# Two Helices Against a Lysine-Rimmed Groove: Worked Steps in Binder Design

The target is the penicillinase repressor from Eubacteriales, a protein known for switching off resistance genes. Its site poses a mixed chemical problem. Lysines (Lys15, Lys74, Lys75, Lys83, Lys122) line one part, greasy side chains (Leu78, Phe86, Leu97, Ile98, Leu115, Trp118) fill the middle, and acids (Glu106, Asp111, Glu114) sit at another edge. A binder must match charge with charge and grease with grease, in register.

Every structure and outcome here is computed; no laboratory affinity measurement supports any of them.

Target sequence: MSISKIPQSELNVVKVIWKNNKPISSKEVISESQEKFGWKRTTTLTLLSKLVQKEFLSAKKIKLYTYYTALISKKTYLEFETKYFFTNIHENSLKSLITALHENNEITNEDLEELEQWIRNKEE

Starting binder sequence: NEAELEGLSPEEREERLYDLLISMMADALSAADTVYDETGSAELADRVIKRGYKEAIFIYFRLKNQ

Folding the sequences together gives this model.
């Protein structure tokens, strides 16, 4: 199964489905999307169709309504995005992140010294 | 997860540690998304991300240097 990066609009829709731990109807997705994003029904239905085509969702028609289930979990998608971001810049991205956390006072000078010691010992 | 590291080749251990780092960072993002959805506060969500990233980085390097 190949996961692709999806646009924010599609991500917003799939988040509605991830929030529910059970199959969710098109009616429920449309209602929540209109409340949260102000979208028309046709917009939400188009995004659902794209997510089914991309295998993020499965769709099952029961009587008059279509129900959607996530095929890709929130955790799995976030791992994909995180790994995608680090694929080409593994070591430099991690050092940059540590620097940014220190500049924002999330990592103390003591923490930074400990991390620098571990980083210098990386090759041993 | 720590038990999974024993018996691995150096290359397998490095790959497993990298996957663990990615998994912990994804957990931080998921937690922050939940905080934002529940509170509407970008500031609280940002704090959750940064704290989670710090923890993930420290665990990663502690395990890497064993």
């Amino acid at each position: 199964m190949s996961i692709s990066k999806i646009p924010q609009s599609e991500l917003n829709v799939v988040k509605v489905i991830w929030k529910n731990n059970k199959p969710i109807s098109s009616k429920e997705v449309i209602s929540e999307s209109q409340e949260k994003f102000g979208w028309k029904r046709t917009t939400t239905l188009t995004l659902l169709s794209k997510l089914v085509q991309k295998e993020f969702l499965s769709a099952k028609k029961i009587k008059l309504y279509t129900y959607y289930t996530a095929l890709i979990s929130k955790k799995t998608y976030l791992e994909f995005e995180t790994k995608y971001f680090f694929t080409n810049i593994h070591e430099n991205s991690l050092k940059s992140l540590i620097t940014a956390l220190h500049e924002n006072n999330e990592i103390t000078n003591e923490d930074l010294e400990e991390l620098e010691q571990w980083i210098r010992n990386k090759e041993e | 997860n720590e038990a999974e590291l024993e018996g691995l080749s150096p290359e397998e251990r490095e790959e497993r540690l990298y996957d663990l780092l990615i998994s912990m960072m994804a957990d931080a993002l998921s937690a922050a998304d939940t905080v934002y959805d529940e509170t509407g506060s970008a500031e609280l969500a940002d704090r959750v991300i940064k704290r989670g990233y710090k923890e993930a980085i420290f665990i990663y390097f502690r395990l890497k240097n064993q």

The binder meets the target with two helices. Helix 1 contributes Asp27 and Asp33, which pair with target lysines, and Ile22 and Met25, which sit against Phe86. Helix 2 contributes Tyr53, Ile57, Phe58 and Phe61 to the greasy middle. Each step below is compared with the best design so far.

## 1. Positions 19, 34 and 58

Q: Glutamine replaces Asp19, which forms a salt bridge with target Lys83; tyrosine replaces Thr34, which has no steady contact; methionine replaces Phe58, which packs on Asp111, Leu115 and Trp118. Are these substitutions likely to hurt the interaction with the target?

A: No, predicted binding stays about the same, and the starting design remains the best so far. Gln19 and Tyr34 make no steady contact, while Met58 packs on Asp111, Glu114 and Leu115. Methionine is also greasy, which may be why little changes, though opposing effects could cancel.

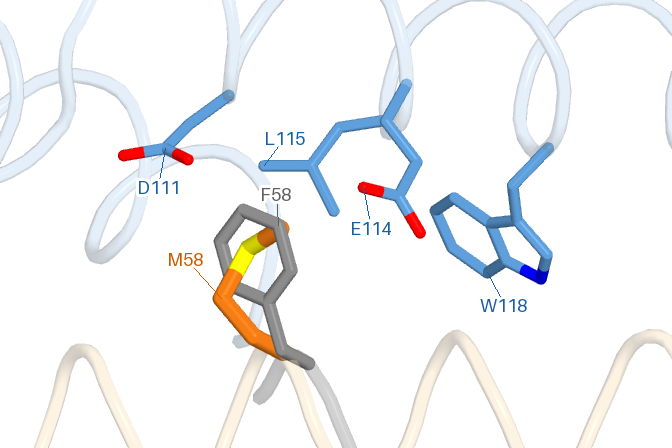
Methionine in place of Phe58 (old side chain gray, new one orange), near target Asp111, Glu114, Leu115 and Trp118 (blue). The close-ups each come from a single predicted structure, whose polar contacts are dashed; the text goes by what most predictions agree on, which may be fewer bonds.

## 2. Position 64

Q: Lys64, near the end of helix 2, packs on target Lys122. What does arginine in its place do to the binder's predicted affinity?

A: Nothing meaningful; it holds steady, and the best design so far is unchanged. Arg64 still packs on Lys122. Both versions put a positive charge near another, so the swap probably alters little.

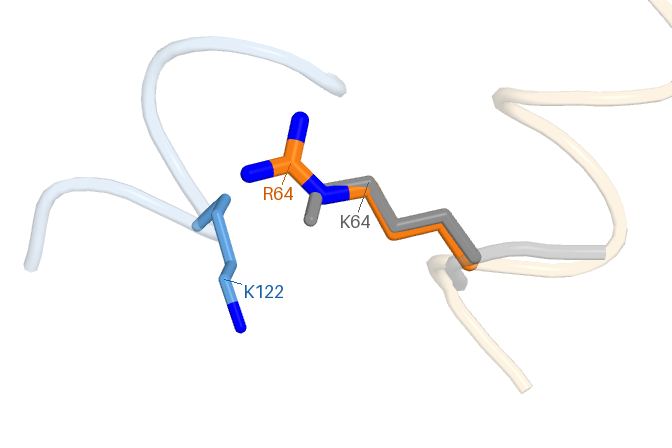
Arginine in place of Lys64, beside target Lys122.

## 3. Position 18

Q: Tyr18 on helix 1 packs on target His90. Does tryptophan in its place affect how the binder is predicted to bind?

A: It seems to: predicted binding improves, and Trp18 is carried forward. The new side chain packs on Phe86 instead of His90. A larger aromatic surface against a greasy ring is a plausible reason.

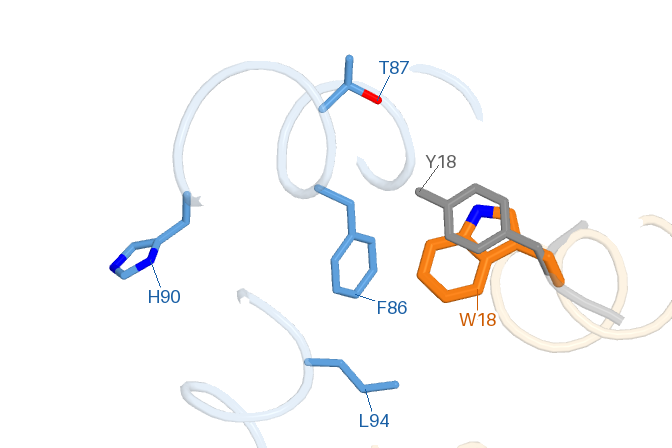
Tryptophan in place of Tyr18, with target Phe86, Thr87, His90 and Leu94.

## 4. Positions 25 and 54

Q: Phenylalanine replaces Met25, which packs on Thr82 and Phe86. Histidine replaces Lys54, whose side chain hydrogen-bonds to the backbone of Glu106, packs on Glu106 and Ile107, and forms a salt bridge with Asp111. Is this pair likely to hurt the interaction?

A: Yes, badly, by prediction; neither substitution is kept. The model cannot place this complex reliably, so there are no new contacts to read. Histidine carries less positive charge than lysine, which may weaken the pairing with Asp111, but the two changes are not separated here.

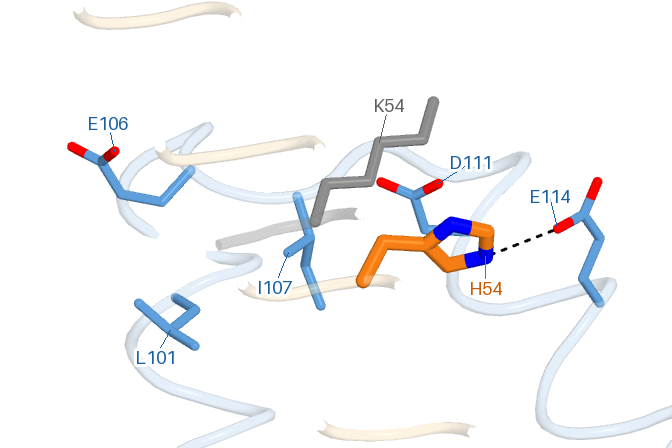
Histidine in place of Lys54, with target Leu101, Glu106, Ile107, Asp111 and Glu114.

## 5. Position 25 alone

Q: What does phenylalanine in place of Met25, with Lys54 left alone, do to predicted affinity?

A: Lowers it, though less severely than the pair did; Met25 stays. Phe25 keeps Thr82 and Phe86 and adds Leu97, so the contacts do not explain the loss.

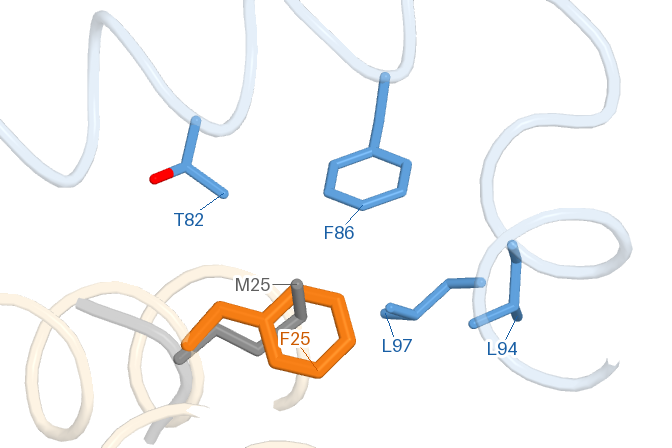
Phenylalanine in place of Met25, with target Thr82, Phe86, Leu94 and Leu97.

## 6. Positions 23 and 64

Q: Histidine replaces Ser23, which hydrogen-bonds to target Lys75. Arginine replaces Lys64, which packs on Lys122 and hydrogen-bonds to it through its own backbone. Does the pair affect predicted binding?

A: It seems to: binding weakens, and the best design so far stands. The modelled pose is too uncertain to read. Arginine at 64 was neutral in step 2, so suspicion falls on the bulkier His23, without proof.

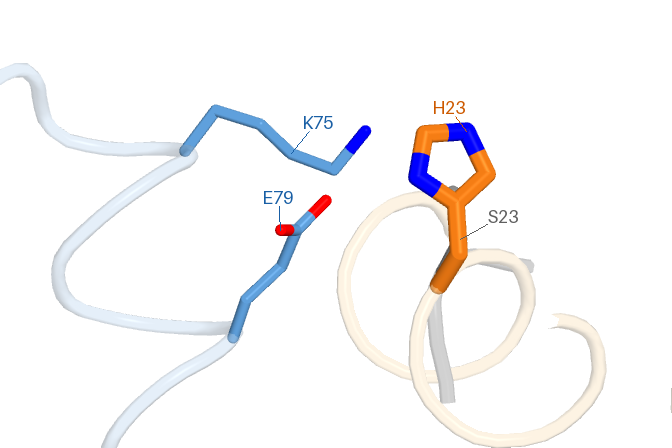
Histidine in place of Ser23, near target Lys75 and Glu79.

## 7. Positions 19, 50 and 51

Q: Valine replaces Asp19, now only grazing Lys83; arginine replaces Lys50, which packs on Leu101 and Glu106; glutamate replaces Arg51, which forms a salt bridge with Glu106. Is the set likely to hurt the interaction?

A: Yes, it is predicted to, and none of it is kept. No dependable pose emerges. Glu51 would set a negative charge near Glu106 where there had been attraction, a likely contributor among three.

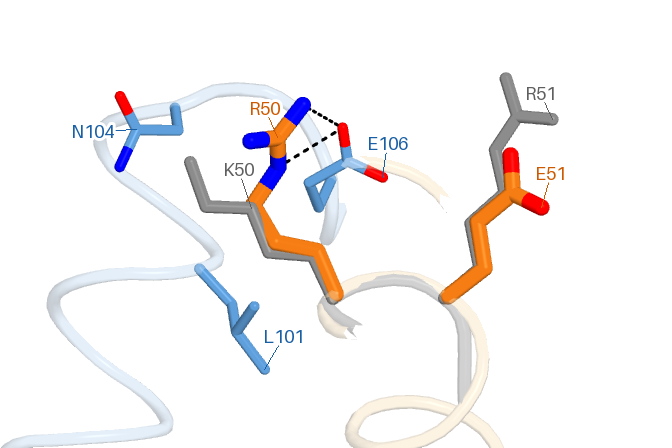
Arginine in place of Lys50 and glutamate in place of Arg51, with target Leu101, Asn104 and Glu106.

## 8. Positions 27, 51 and 64

Q: Tyrosine replaces both Asp27, salt-bridged to Lys75, and Arg51, salt-bridged to Glu106. Tryptophan replaces Lys64, which packs on Lys122 and reaches it with a backbone hydrogen bond. What happens to predicted affinity?

A: It drops sharply, and the best design so far is retained. Again the model settles on no clear arrangement. Tyrosine is normally uncharged, so both salt bridges would be lost, which probably matters.

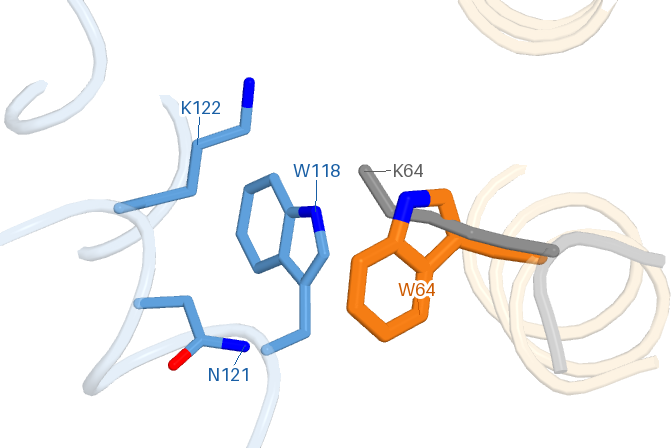
Tryptophan in place of Lys64, with target Trp118, Asn121 and Lys122.

## 9. Positions 22, 23 and 61

Q: Alanine replaces Ile22, which packs on Glu79, Thr82, Lys83 and Phe86; glutamine replaces Ser23, hydrogen-bonded to Lys75; leucine replaces Phe61, which packs on Leu94, Leu115, Trp118 and Ile119. Does the set affect predicted binding?

A: It seems to: binding weakens, and all three are dropped. The pose cannot be trusted. Alanine is much smaller than isoleucine, so lost greasy contact is one likely cause, but the effects are not separated.

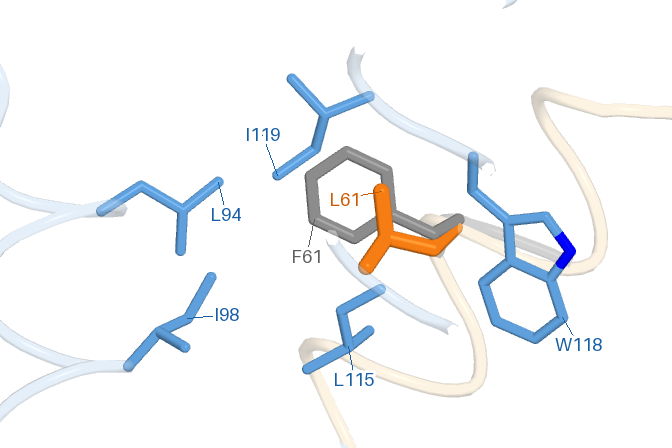
Leucine in place of Phe61, laid onto the earlier design's pose, with target Leu94, Ile98, Leu115, Trp118 and Ile119.

## 10. Positions 10, 54 and 60

Q: Glutamate replaces Pro10, which touches nothing steadily; histidine replaces Lys54, with its Glu106 contacts and Asp111 salt bridge; valine replaces Tyr60, which grazes Leu94. Is the set likely to hurt the interaction?

A: No, it is predicted to help, and all three are carried forward. The pose shifts. The His54 side chain hydrogen-bonds to the backbone of Leu97 and packs on Leu97 and Ala100, and Val60 packs on Trp118. Glu14, Leu17 and Trp18 also reach Trp118, while Lys50 loses Leu101 and Glu106. The fuller cover of Trp118 may explain the gain; no single substitution can claim it.

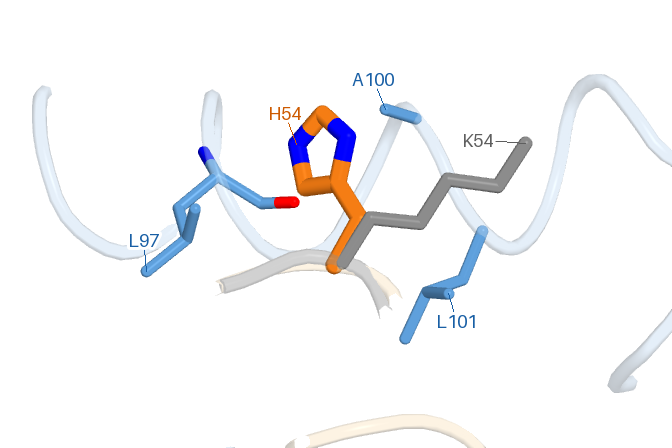
Histidine in place of Lys54, the old binder laid onto the new pose, with target Leu97, Ala100 and Leu101.

## 11. Positions 21 and 22

Q: Methionine replaces Leu21, which packs on Phe86, and alanine replaces Ile22, which packs on Glu79, Thr82, Lys83 and Phe86. What does the pair do to predicted affinity?

A: Lowers it greatly; both originals stay. The model offers no firm pose. Alanine's small size probably leaves Phe86 less covered, though Met21 may share the blame.

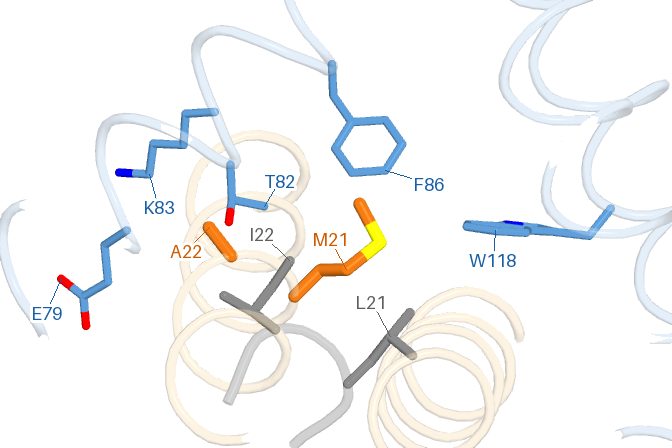
Alanine in place of Ile22 and methionine in place of Leu21, with target Glu79, Thr82, Lys83, Phe86 and Trp118.

## 12. Positions 30 and 50

Q: Aspartate replaces Ser30, which only brushes Lys74 and Leu78. Glycine replaces Lys50, which has no steady contact in the shifted pose. Does the pair affect predicted binding?

A: It seems to: binding improves, and both are carried forward. Asp30 forms a salt bridge with Lys74 and packs on Lys74 and Leu78; Gly50 touches nothing steadily. Opposite charges meeting at Lys74 are the likelier reason, though Gly50 came along.

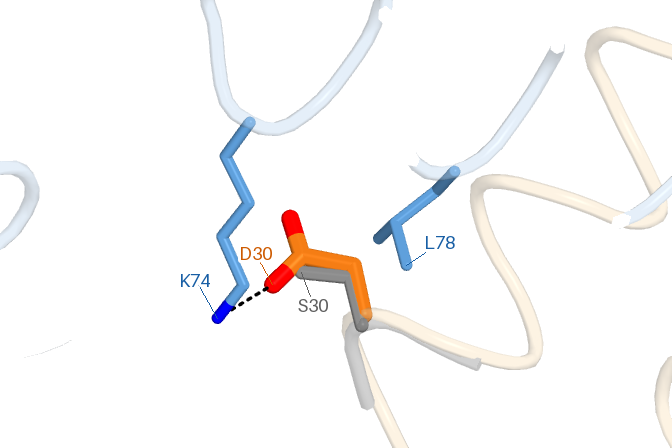
Aspartate in place of Ser30, with target Lys74 and Leu78.

## 13. Positions 18, 21 and 54

Q: Tyrosine replaces Trp18, which packs on Phe86, Trp118, Ile119 and Lys122; phenylalanine replaces Leu21, which packs on Phe86; lysine replaces His54, which packs on Leu101. Is the set likely to hurt the interaction?

A: Yes, severely, by prediction, and it is set aside. Tyr18 keeps only Trp118 and Lys122, Phe21 covers Phe86, Trp118 and Ile119, and Lys54 still packs on Leu101. The smaller ring at 18 may be part of the cause.

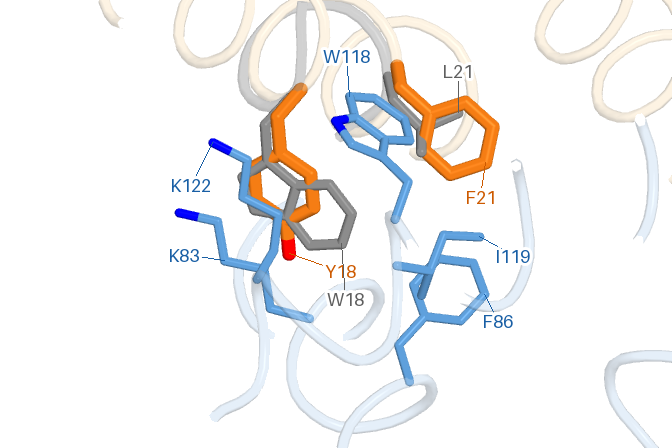
Tyrosine in place of Trp18 and phenylalanine in place of Leu21, with target Lys83, Phe86, Trp118, Ile119 and Lys122.

## 14. Position 64 again

Q: In the shifted pose Lys64 packs on Trp118. What does arginine there do to predicted affinity?

A: Nothing meaningful, so the best design so far stays put. Arg64 packs on Trp118 too, and the charge is the same, which fits the flat result.

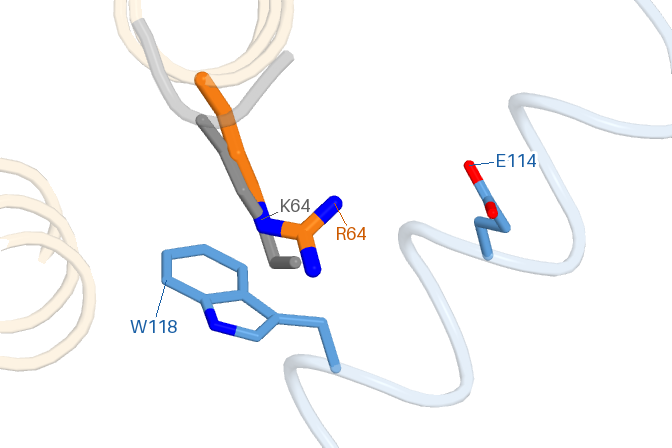
Arginine in place of Lys64, with target Glu114 and Trp118.

## 15. Positions 23 and 58

Q: Leucine replaces Ser23, hydrogen-bonded to Lys75, and methionine replaces Phe58, which packs on Glu106 and Ile107. Does the pair affect predicted binding?

A: It seems to: binding weakens greatly, and neither is kept. Leu23 packs on Lys75 without the hydrogen bond, Met58 keeps only Glu106, and Ala26 loses Lys75. A greasy side chain cannot replace serine's polar link, a probable factor.

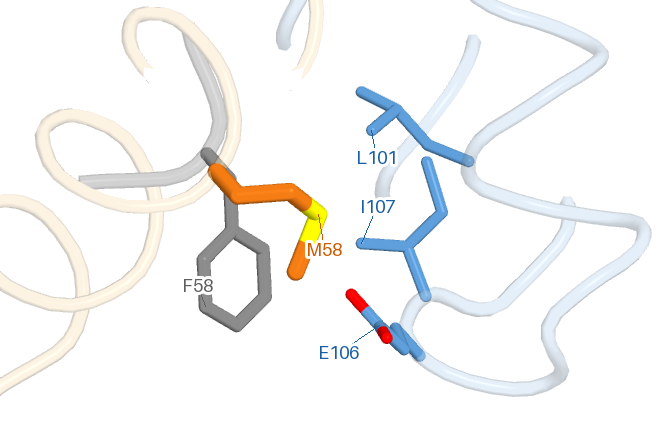
Methionine in place of Phe58, with target Leu101, Glu106 and Ile107.

## 16. Positions 25 and 61

Q: Phenylalanine replaces Met25, which packs on Thr82 and Phe86, and leucine replaces Phe61, which packs on Ile107, Asp111 and Leu115. Is the pair likely to hurt the interaction?

A: No, it is predicted to help, and both are carried forward. Phe25 holds the same two contacts; Leu61 packs on Asp111, Glu114 and Trp118. Glu14 now packs on Trp118, Tyr53 on Ile98 and His54 on His102, while His54 loses Leu101 and Ile57 loses Leu97 and Leu101. The new greasy contact with Trp118 may help. Phe25 alone looked harmful in step 5, so its effect seems to depend on the surroundings.

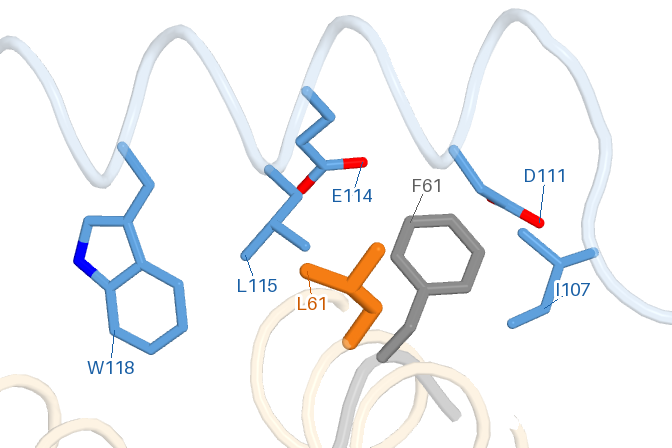
Leucine in place of Phe61, with target Ile107, Asp111, Glu114, Leu115 and Trp118.

## 17. Positions 17, 51 and 58

Q: Glutamate replaces Leu17, which packs on Trp118; glutamine replaces Arg51, which grazes His102; methionine replaces Phe58, which packs on Glu106. What does the set do to predicted affinity?

A: Lowers it, so the best design so far remains. Glu17 still packs on Trp118, Gln51 touches nothing steadily, and Met58 packs on Glu106 and Ile107. Tyr53 loses Leu97 and Ile98, and Ile57 loses Ile107. That lost greasy contact probably counts.

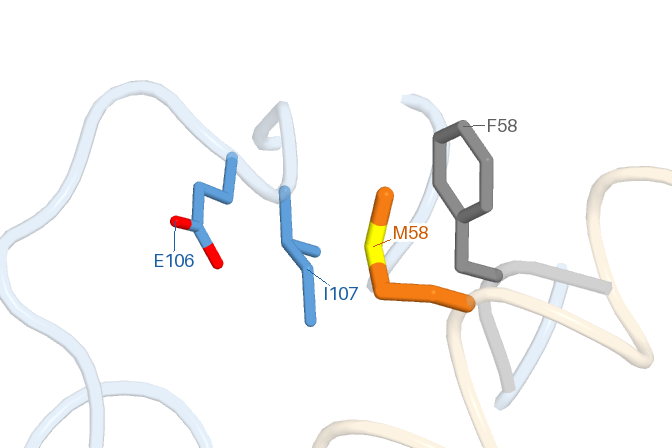
Methionine in place of Phe58, with target Glu106 and Ile107.

## 18. Positions 15 and 61

Q: Glutamine replaces Glu15, which grazes Lys122, and phenylalanine replaces Leu61, which packs on Asp111, Glu114 and Trp118. Does the pair affect predicted binding?

A: It seems to: binding weakens, and neither is kept. Gln15 still grazes Lys122. Phe61 packs on Ile107 and Asp111; His54 gains Leu101 but loses His102 and Ile107, and Tyr53 loses Ile98. Losing Leu61's contact with Trp118 is a likely factor.

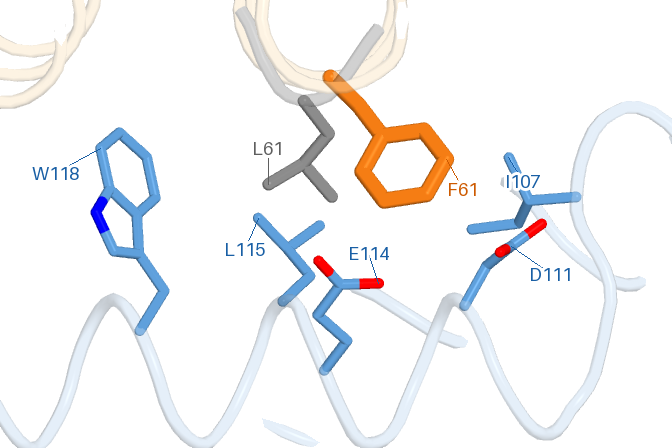
Phenylalanine in place of Leu61, with target Ile107, Asp111, Glu114, Leu115 and Trp118.

## 19. Positions 18 and 54

Q: Leucine replaces Trp18, which packs on Phe86, Trp118, Ile119 and Lys122, and lysine replaces His54, which packs on His102, Asn104 and Ile107. Is the pair likely to hurt the interaction?

A: Yes, heavily, by prediction, and both are rejected. Leu18 loses Ile119, and Lys54 keeps only Ile107. Leucine is smaller and not aromatic, so a thinner greasy contact may contribute.

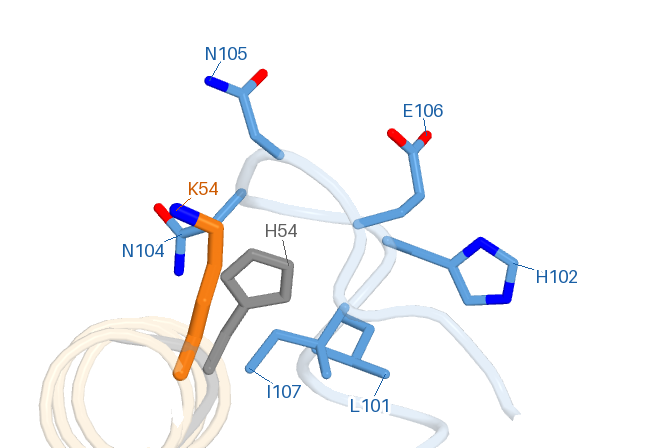
Lysine in place of His54, with target Leu101, His102, Asn104, Asn105, Glu106 and Ile107.

## The design that stands at the end

The overall best is the design from step 16, predicted to bind far better than the start. It carries Glu10, Trp18, Phe25, Asp30, Gly50, His54, Val60 and Leu61.

Final binder sequence: NEAELEGLSEEEREERLWDLLISMFADALDAADTVYDETGSAELADRVIGRGYHEAIFIVLRLKNQ

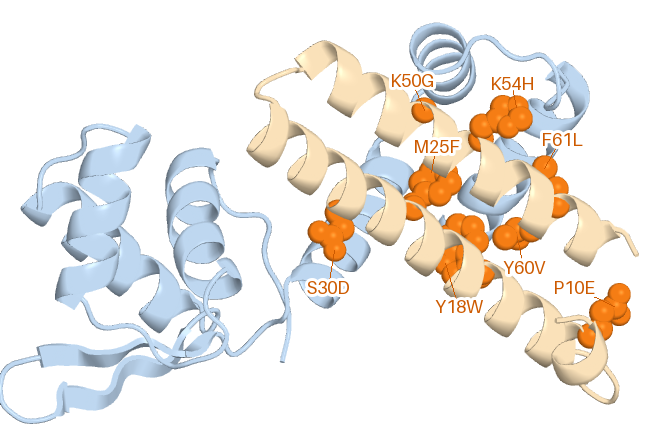
The whole final complex, target pale blue and binder pale orange, with side chains that differ from the start as orange spheres.

## What this target wants from a binder

The predictions favor a helix 1 with a greasy face and an acidic flank. Position 18 wants a large aromatic: tryptophan beat tyrosine on its own, and the later sets with tyrosine or leucine there lost, though position 54 changed as well. Position 22 wants bulk, since alanine appears only in losing sets. Leucines at 17 and 21 cover Trp118 and Phe86.

Position 23 favors small, polar serine facing Lys75; histidine, glutamine and leucine all sat in losing sets. Aspartates at 27, 30 and 33 suit Lys15, Lys74 and Lys75. Asp19 looks less needed, as a set without it held steady.

On helix 2, positions 53, 57, 60 and 61 supply the greasy contact. Leucine at 61 and phenylalanine at 25 look favorable in the shifted pose, but they arrived together, and each had been in a losing design before the shift. Histidine at 54 likewise seems to depend on the pose. Methionine at 58 never brought a gain, and position 64 accepts lysine or arginine equally.

What to avoid, as far as these predictions reach, is shrinking the side chains over Phe86, losing the acids that face the lysines, and judging a substitution without regard to the pose around it.